Edits to a minibinder against Neisseria IscX

A tryptophan, the bulkiest residue of the site, lay among helices and loops that mixed hydrophobic and charged side chains in the target, the FeS assembly protein IscX from Neisseria. The binder was a 75-residue minibinder. Nothing was tested at the bench, and all structures and effects on binding were model predictions.

Target sequence: MLKNSAIIYLPIFRKTIWQSNFFLIKIITNSPNPIKEHIMKWTDTQRIAEELYDLHGDSIDPKTVRFTQLRDLIMALPEFDDDPTRCGERILEAVQQAWIDEAE

Starting binder sequence: QFPGYKMTVVKIGIRLKMIYEENGSPEPALEIFREIVDMMPNIKEAFAYYMENAPEIFEDMPEDLRKGMLEIANQ

In silico complex, binder last:
Amino acid sequence: MLKNSAIIYLPIFRKTIWQSNFFLIKIITNSPNPIKEHIMKWTDTQRIAEELYDLHGDSIDPKTVRFTQLRDLIMALPEFDDDPTRCGERILEAVQQAWIDEAE
Amino acid sequence: QFPGYKMTVVKIGIRLKMIYEENGSPEPALEIFREIVDMMPNIKEAFAYYMENAPEIFEDMPEDLRKGMLEIANQ
């Protein structure tokens, strides 16, 4: 109950900003150890792309996204947890292509 | 001392950078950051630790945002 009470009180007075920052709430409530049966790793490129399409498909064109931005978007996913140094160009290419395919 | 918080710090930093970019200014992101660290002392301490000891995590962050976050984390 107390954990959920903290979530409820956060957005009350700043609901416009907090409503657009739902993933910040989710990141905070899972700290330091996100609930783990559905954790994405860098190799889960199709699932990552599906999540990116769900969240950003109306606002970001995957054909033009820069790889530094794409890496940031993946790492900011609440259910992503992998070593940032394991992000290689081949992984980013695979995610980008899968995201383009989801957007078609 | 804070290894469980590294990805938390990374994700929050990236989201605040996005808020900065959406608003063209650091103030909305800094307001949110202050609320987070006021409510979550362990996250405040993790930011203070990682901003000092792994500054590369924050190297793509706009300078005015990064400085404001550092000030808040060290209060």
């Amino acid at each position: 109950m107390l954990k959920n009470s903290a979530i409820i009180y956060l957005p009350i007075f700043r609901k416009t900003i907090w409503q657009s920052n739902f993933f910040l709430i989710k990141i905070i409530t899972n700290s330091p150890n996100p609930i783990k049966e559905h954790i994405m790793k860098w190799t889960d490129t199709q699932r990552i792309a599906e999540e990116l399409y769900d969240l950003h498909g109306d606002s970001i064109d995957p054909k033009t996204v820069r790889f530094t931005q794409l890496r940031d978007l993946i790492m900011a996913l609440p259910e992503f947890d992998d070593d940032p140094t394991r992000c290689g160009e081949r992984i980013l290419e695979a995610v980008q292509q899968a995201w383009i395919d989801e957007a078609e | 001392q804070f290894p469980g918080y590294k990805m938390t710090v990374v994700k929050i930093g990236i989201r605040l950078k996005m808020i900065y970019e959406e608003n063209g200014s650091p103030e909305p992101a800094l307001e949110i950051f202050r609320e987070i660290v006021d409510m979550m002392p362990n996250i405040k301490e993790a930011f203070a630790y990682y901003m000092e000891n792994a500054p590369e995590i924050f190297e793509d962050m706009p300078e005015d945002l990064r400085k404001g976050m550092l000030e808040i984390a060290n209060q």

The starting binder could not be placed on the target with confidence. Each design was made from and compared with the parent sequence, meaning the best one found up to that point. Edits always refer to binder residues.

Val10Ile and Glu31Trp together were predicted to stabilize the complex. The binder now took up a defined position, with Ile10 in helix 1 grazing target Met75 and Pro84, and Trp31 in helix 2 resting against target Ile8, Tyr9, Arg14 and Ile17. Added hydrophobic surface may have helped, although neither edit was tried alone. Both entered the parent sequence.

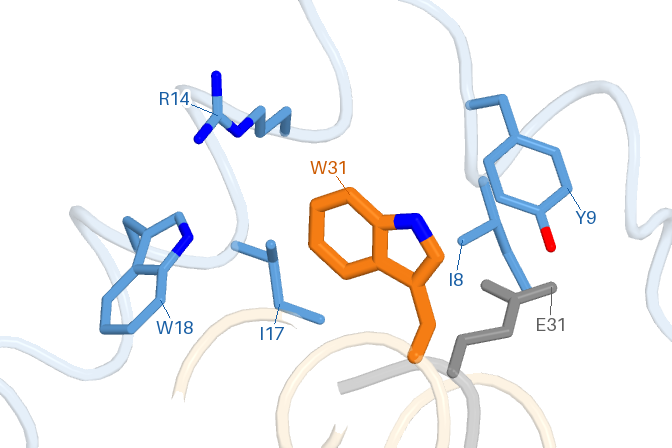
Glu31Trp near target Ile8, Tyr9, Arg14, Ile17 and Trp18, with the old side chain gray, the new one orange and target residues blue. Dashes in these pictures mark polar contacts in a single prediction; some don't hold up in repeat predictions, and the text doesn't count them.

With Lys11Ile and Lys17Ser, the modelled interface deteriorated sharply, and no reliable placement remained. In helix 1, Lys11 had lain against target Ile27 and Ala76 while hydrogen bonding to the backbone of Met75, Leu77 and Phe80. Binder Lys17 had formed a salt bridge with target Asp72. Isoleucine has no side-chain donor and serine is short and uncharged, so either loss could have mattered.

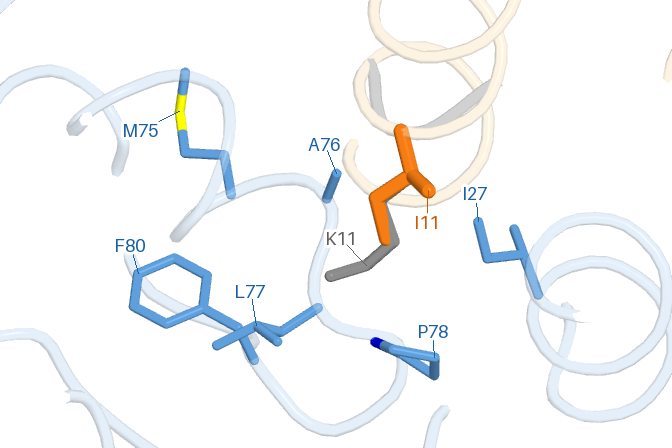
Lys11Ile, overlaid on the parent pose, with target Ile27, Met75, Ala76, Leu77 and Phe80.

The pairing of Tyr5Trp and Glu27Lys was predicted to destabilize the complex. Tyr5 in helix 1 had leaned on target Pro32, a common arrangement for an aromatic ring, and Glu27 in helix 2 had only brushed target Ile8. The binding mode became uncertain, leaving the larger ring and the charge reversal as possible causes.

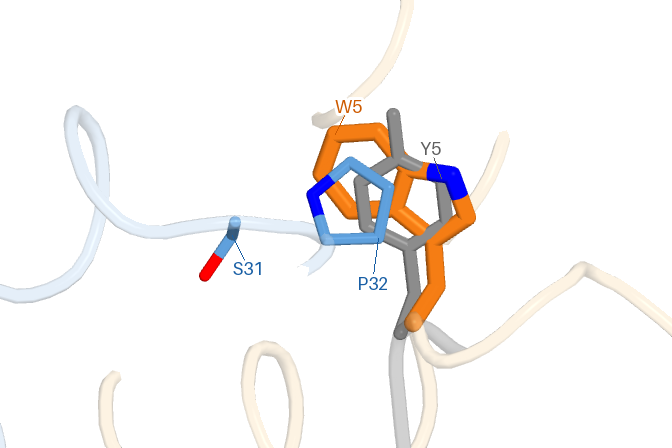
Tyr5Trp beside target Ser31 and Pro32.

Ile32Gln left the modelled interface about as good as before. Ile32 in helix 2 had contacted target Ile17, Trp18 and Leu24, of which glutamine kept only Leu24. The binder shifted, separating its Ile19 from target Asn21 and its Trp31 from target Arg14 and Ile17. These contacts appeared dispensable, but the edit was not adopted.

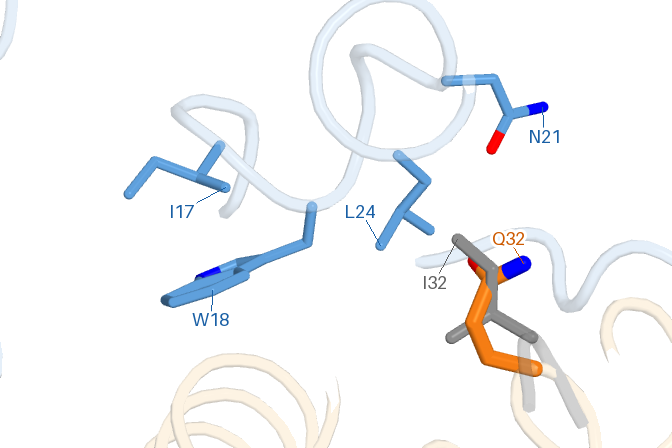
Ile32Gln among target Ile17, Trp18, Asn21 and Leu24.

Tyr5Arg with Met7Ile was predicted to destabilize the complex severely, and the binder lost its defined position. Tyr5 had covered target Pro32, and Met7, also in helix 1, had reached target Phe80 and Pro84. Exchanging a ring for a charged chain, or flexible methionine for a shorter branched residue, may have spoiled the fit along these target loops.

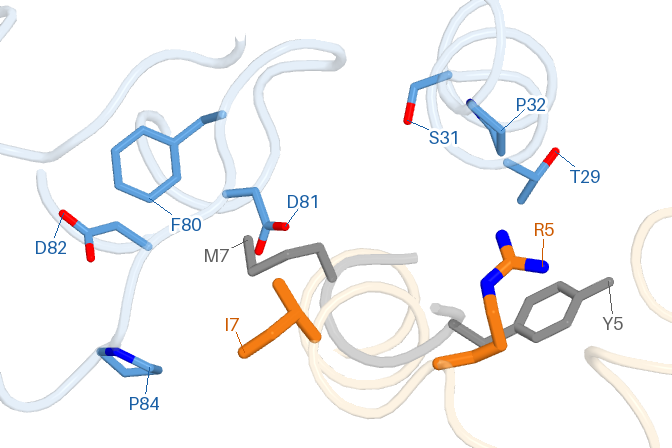
Met7Ile and Tyr5Arg with target Pro32, Phe80 and Pro84.

The modelled interface also deteriorated greatly with Ile19Tyr and Pro28Val, which gave no dependable binding mode. Ile19 in helix 1 had met target Asn21, while Pro28 in helix 2 had skimmed target Ile17. Crowding by tyrosine or a changed helix geometry was conceivable, but such modest contacts did not explain the size of the effect.

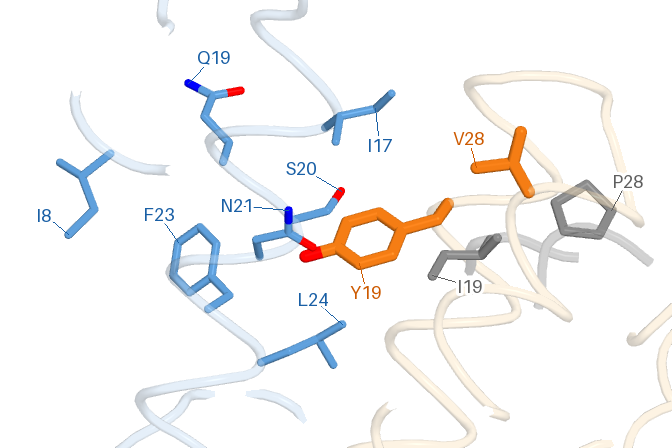
Ile19Tyr and Pro28Val near target Ile17, Gln19, Ser20 and Asn21.

Ile12Met and Glu27Met were jointly predicted to destabilize the complex. Ile12 in helix 1 had sat against target Leu24, and Glu27 had been at the fringe near target Ile8. Although methionine is hydrophobic, the placement became unreliable. Its flexibility may have suited Leu24 less well, though the edits could not be separated.

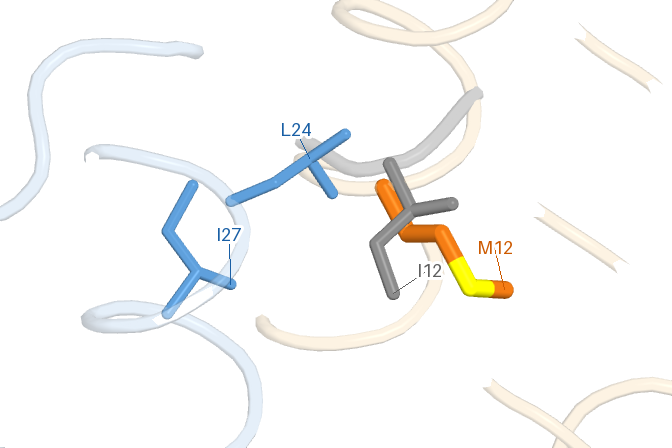
Ile12Met beside target Leu24 and Ile27.

Gly4His with Pro28Ile made no appreciable difference to predicted stability. Histidine in helix 1 lay against target Pro32, which glycine had hardly reached, and position 28 traded a glancing contact with target Ile17 for packing against Phe13. Meanwhile, binder Ile19 lost target Asn21, and binder Ile32 and Ile36 lost target Leu24. Gains and losses seemed to cancel, and the parent sequence stood.

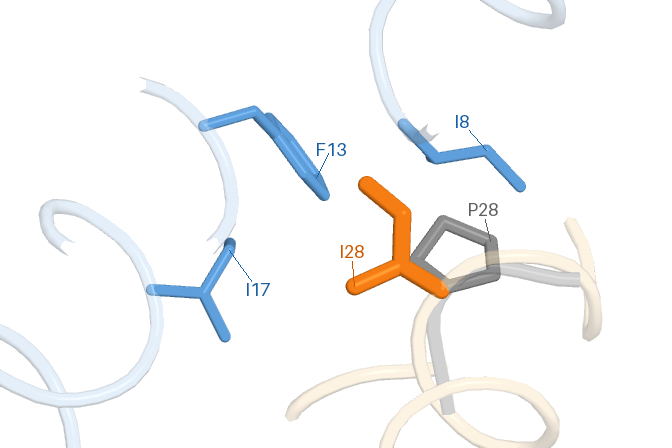
Pro28Ile with target Ile8, Phe13 and Ile17.

On introduction of Arg15Val, the modelled interface improved. Arginine in helix 1 had stretched across target Phe23, Leu24 and Ala76 without a salt bridge, whereas valine sat against Ser20 and Leu24. Binder Ile19 moved from target Asn21 to Ser20, binder Met7 lost target Pro84, and binder Trp31 lost target Arg14. A compact nonpolar residue probably suited this hydrophobic patch better than an unpaired charge. Val15 joined the parent sequence.

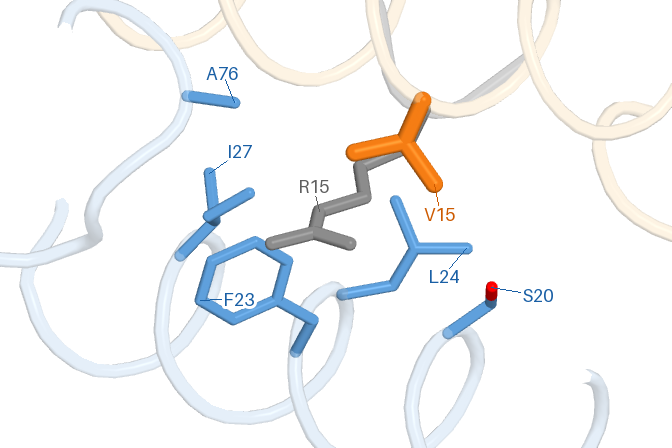
Arg15Val with target Ser20, Phe23, Leu24 and Ala76.

Lys11Arg combined with Met18Phe was predicted to destabilize the complex strongly, and the binder could no longer be positioned reliably. Arginine kept the charge, but its broad, flat tip may not have fitted the target backbone at Met75, Leu77 and Phe80. Alternatively, a rigid ring may have been awkward where Met18 in helix 1 had touched target Leu73.

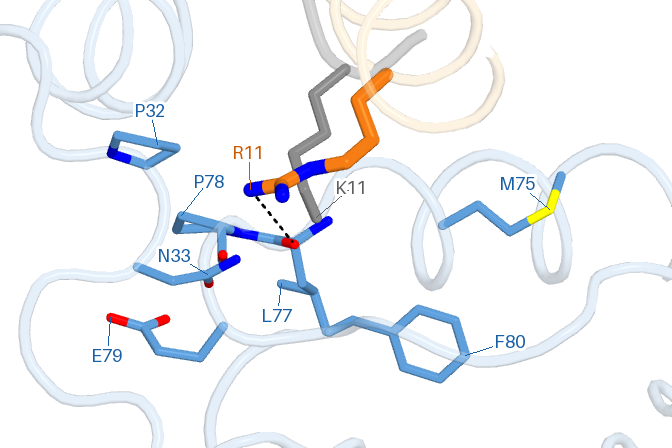
Lys11Arg near target Met75, Leu77, Pro78 and Phe80.

A large deterioration of the modelled interface followed Ile10Val and Ile12Ala. The first restored the starting residue where Ile10 had grazed target Pro84, and the second shortened the side chain that met target Leu24. Both removed hydrophobic bulk from helix 1, which may explain why no settled binding mode emerged.

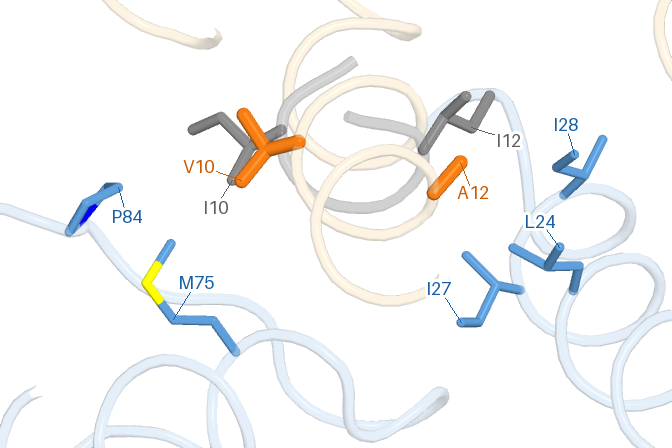
Ile12Ala and Ile10Val with target Leu24, Ile27, Met75 and Pro84.

Lys11Glu alone was predicted to destabilize the complex drastically, leaving the binder without a credible position. Lysine had laid its aliphatic chain along target Ile27 and Ala76 and offered its ammonium group to the backbone of Met75, Leu77 and Phe80. Glutamate cannot donate those hydrogen bonds and would probably be repelled by the carbonyl oxygens. This design showed the importance of position 11 in isolation.

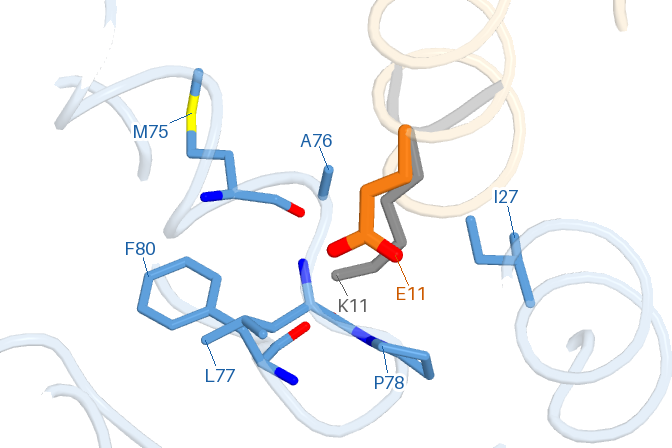
Lys11Glu, overlaid on the parent pose, with target Ile27, Met75, Ala76, Leu77 and Phe80.

With Ile14Val, the modelled interface deteriorated. Ile14 in helix 1 had spanned target Asp72, Met75 and Ala76, but valine reached only Asp72. Removing a single carbon was apparently enough to lose useful packing against the target helix.

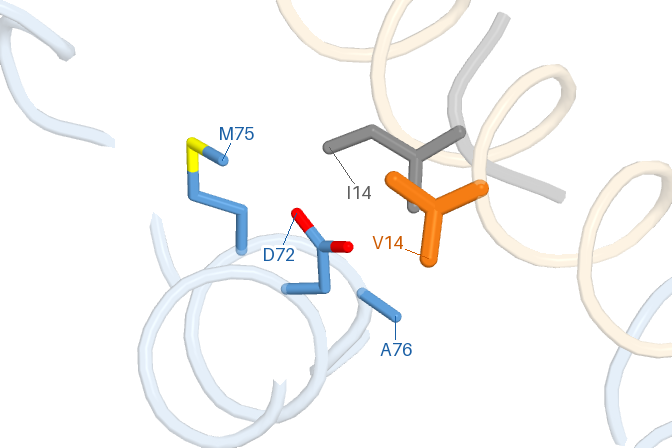
Ile14Val facing target Asp72, Met75 and Ala76.

Ile14Ala was predicted to destabilize the complex to a large degree, and the binding mode became uncertain. A lone methyl group presumably left empty much of the space that isoleucine had filled against target Asp72, Met75 and Ala76, extending the trend seen with valine.

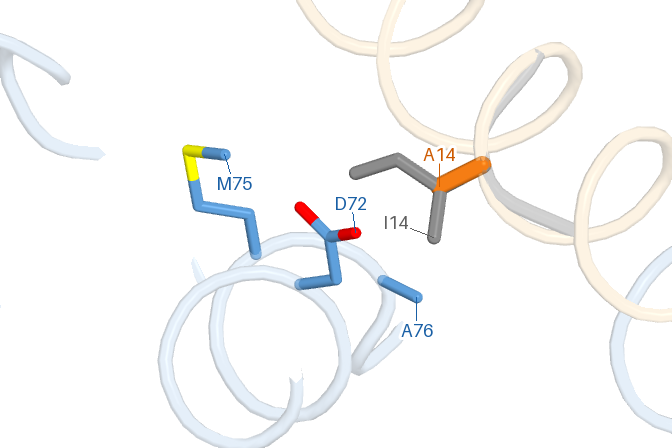
Ile14Ala, overlaid on the parent pose, facing target Asp72, Met75 and Ala76.

The modelled interface deteriorated markedly with Met7Val. Methionine had packed against target Phe80, whereas valine only skimmed Met75, Phe80, Asp81 and Asp82. As the binder shifted, its Lys11 swapped a backbone hydrogen bond from target Met75 to Pro78 and came to lean on Met75, and its Ile43 left target Ile28. Position 7 seemed to need a long, unbranched side chain, consistent with the earlier design containing Met7Ile.

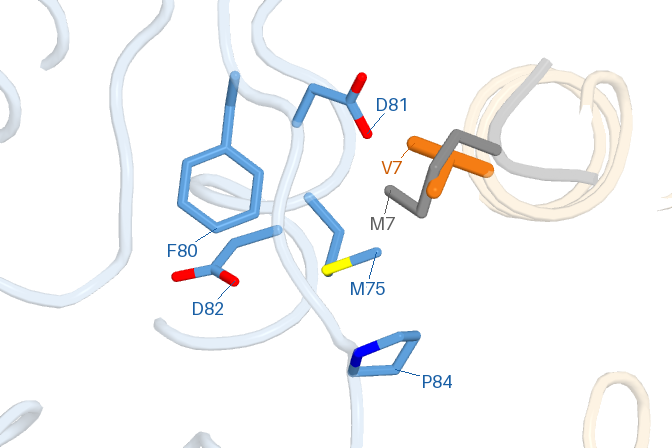
Met7Val with target Met75, Phe80, Asp81, Asp82 and Pro84.

For Ile14Tyr, the prediction was a heavily destabilized complex, with no trustworthy placement. The phenol ring was probably too large for the space isoleucine had occupied against target Asp72, Met75 and Ala76. Together with the smaller replacements, this suggested a close steric fit.

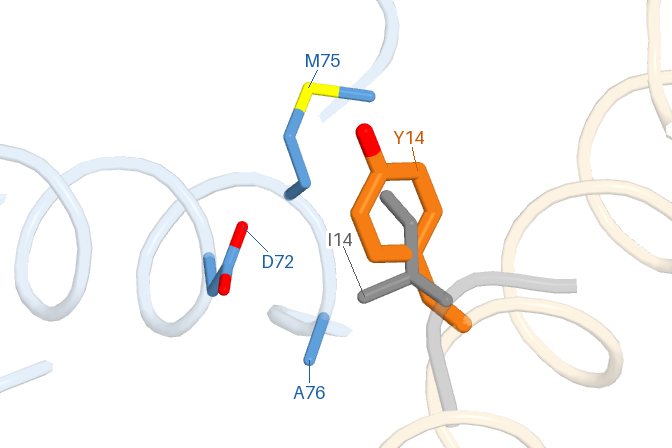
Ile14Tyr facing target Asp72, Met75 and Ala76.

Val15Phe and Ile32Asn caused the modelled interface to deteriorate. Phenylalanine kept valine's contact with target Ser20 but lost Leu24, and position 32 exchanged faint contacts with target Asn21 and Leu24 for one with Ile17. The binder moved, and its Ile12, Ile19 and Ile43 parted from target Leu24, Ser20 and Ile28, respectively. A new salt bridge from binder Asp60 to target Arg71 apparently did not make up for the lost packing.

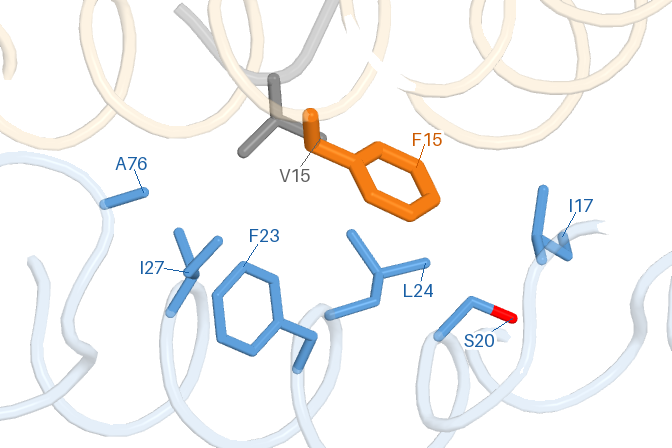
Val15Phe with target Ser20, Phe23, Leu24 and Ile27.

Val15Phe with Met18Ser was predicted to destabilize the complex profoundly, and no clear binding mode survived. A large ring replaced the valine against target Ser20 and Leu24, while a small polar residue replaced the methionine against target Leu73. Both designs containing Phe15 hinted at limited room there, but neither isolated that edit.

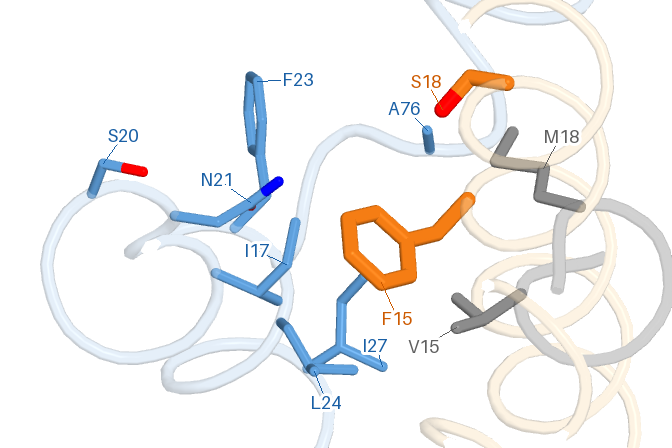
Val15Phe and Met18Ser near target Ser20, Asn21, Phe23 and Leu24.

With Gly13Ala and Ile32Gln, the modelled interface improved greatly. Position 13 in helix 1 made no persistent target contact before or after, while Gln32 settled against target Leu24, where isoleucine had only brushed Asn21 and Leu24. The binder shifted so that its Val15 and Met18 met target Trp18 and its Met7 regained target Pro84, although its Ile12 and Ile19 left target Leu24 and Ser20. Alanine favors helices more than glycine and may have steadied helix 1. However, Ile32Gln had been neutral only in an earlier parent sequence, so neither edit could be credited alone. Both were kept.

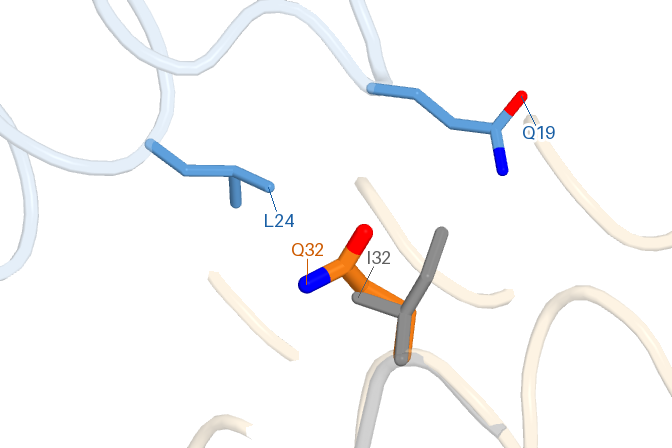
Ile32Gln with target Gln19 and Leu24, the old binder overlaid on the new pose.

That design was the best overall, carrying Val10Ile, Gly13Ala, Arg15Val, Glu31Trp and Ile32Gln. Its interface was modelled with confidence, and its complex was predicted to be far more stable than that of the starting binder.

Final binder sequence: QFPGYKMTVIKIAIVLKMIYEENGSPEPALWQFREIVDMMPNIKEAFAYYMENAPEIFEDMPEDLRKGMLEIANQ

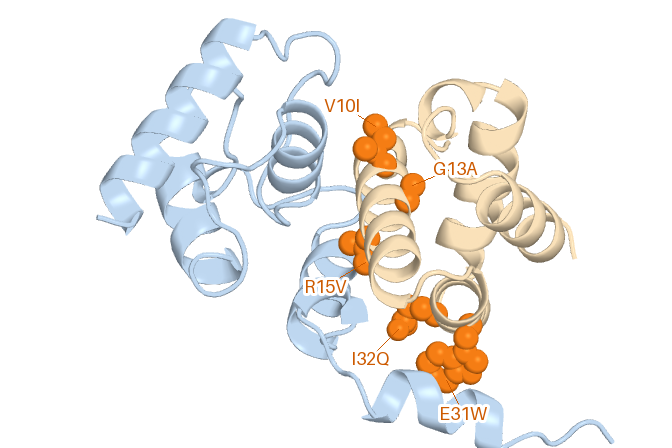
The final complex, with the target pale blue, the binder pale orange and side chains that differ from the start as orange spheres.

The predictions favored an interface carried by binder helix 1. The clearest preferences were for lysine at position 11, donating hydrogen bonds to the target backbone at Met75, Leu77 and Phe80; isoleucine at 14, fitted against target Asp72, Met75 and Ala76; and methionine at 7, reaching target Phe80 and Pro84. Position 15 did best with a compact hydrophobic residue against target Trp18, Phe23 and Leu24, and binder Met18 and Ile19 also lay against that tryptophan.

Supporting contacts were less directly tested. Binder Tyr5 covered target Ser31 and Pro32, binder Ile10 met target Met75, and binder Gln32 met target Leu24. Binder Ile36, Met40 and Ile43 gathered around target Ile28. Binder Thr8 and Glu22 hydrogen bonded to target Ser31 and Thr16, and binder Lys17 and Asp60 formed salt bridges with target Asp72 and Arg71, respectively. Binder Trp31 was no longer among the interface residues.

The predictions argued against a negative charge at position 11, a short branched residue at 7, a smaller or aromatic residue at 14, and arginine at 15. On weaker evidence from paired edits, they also disfavored other replacements of Lys11, phenylalanine at 15, and replacing Tyr5, Ile12 or Met18.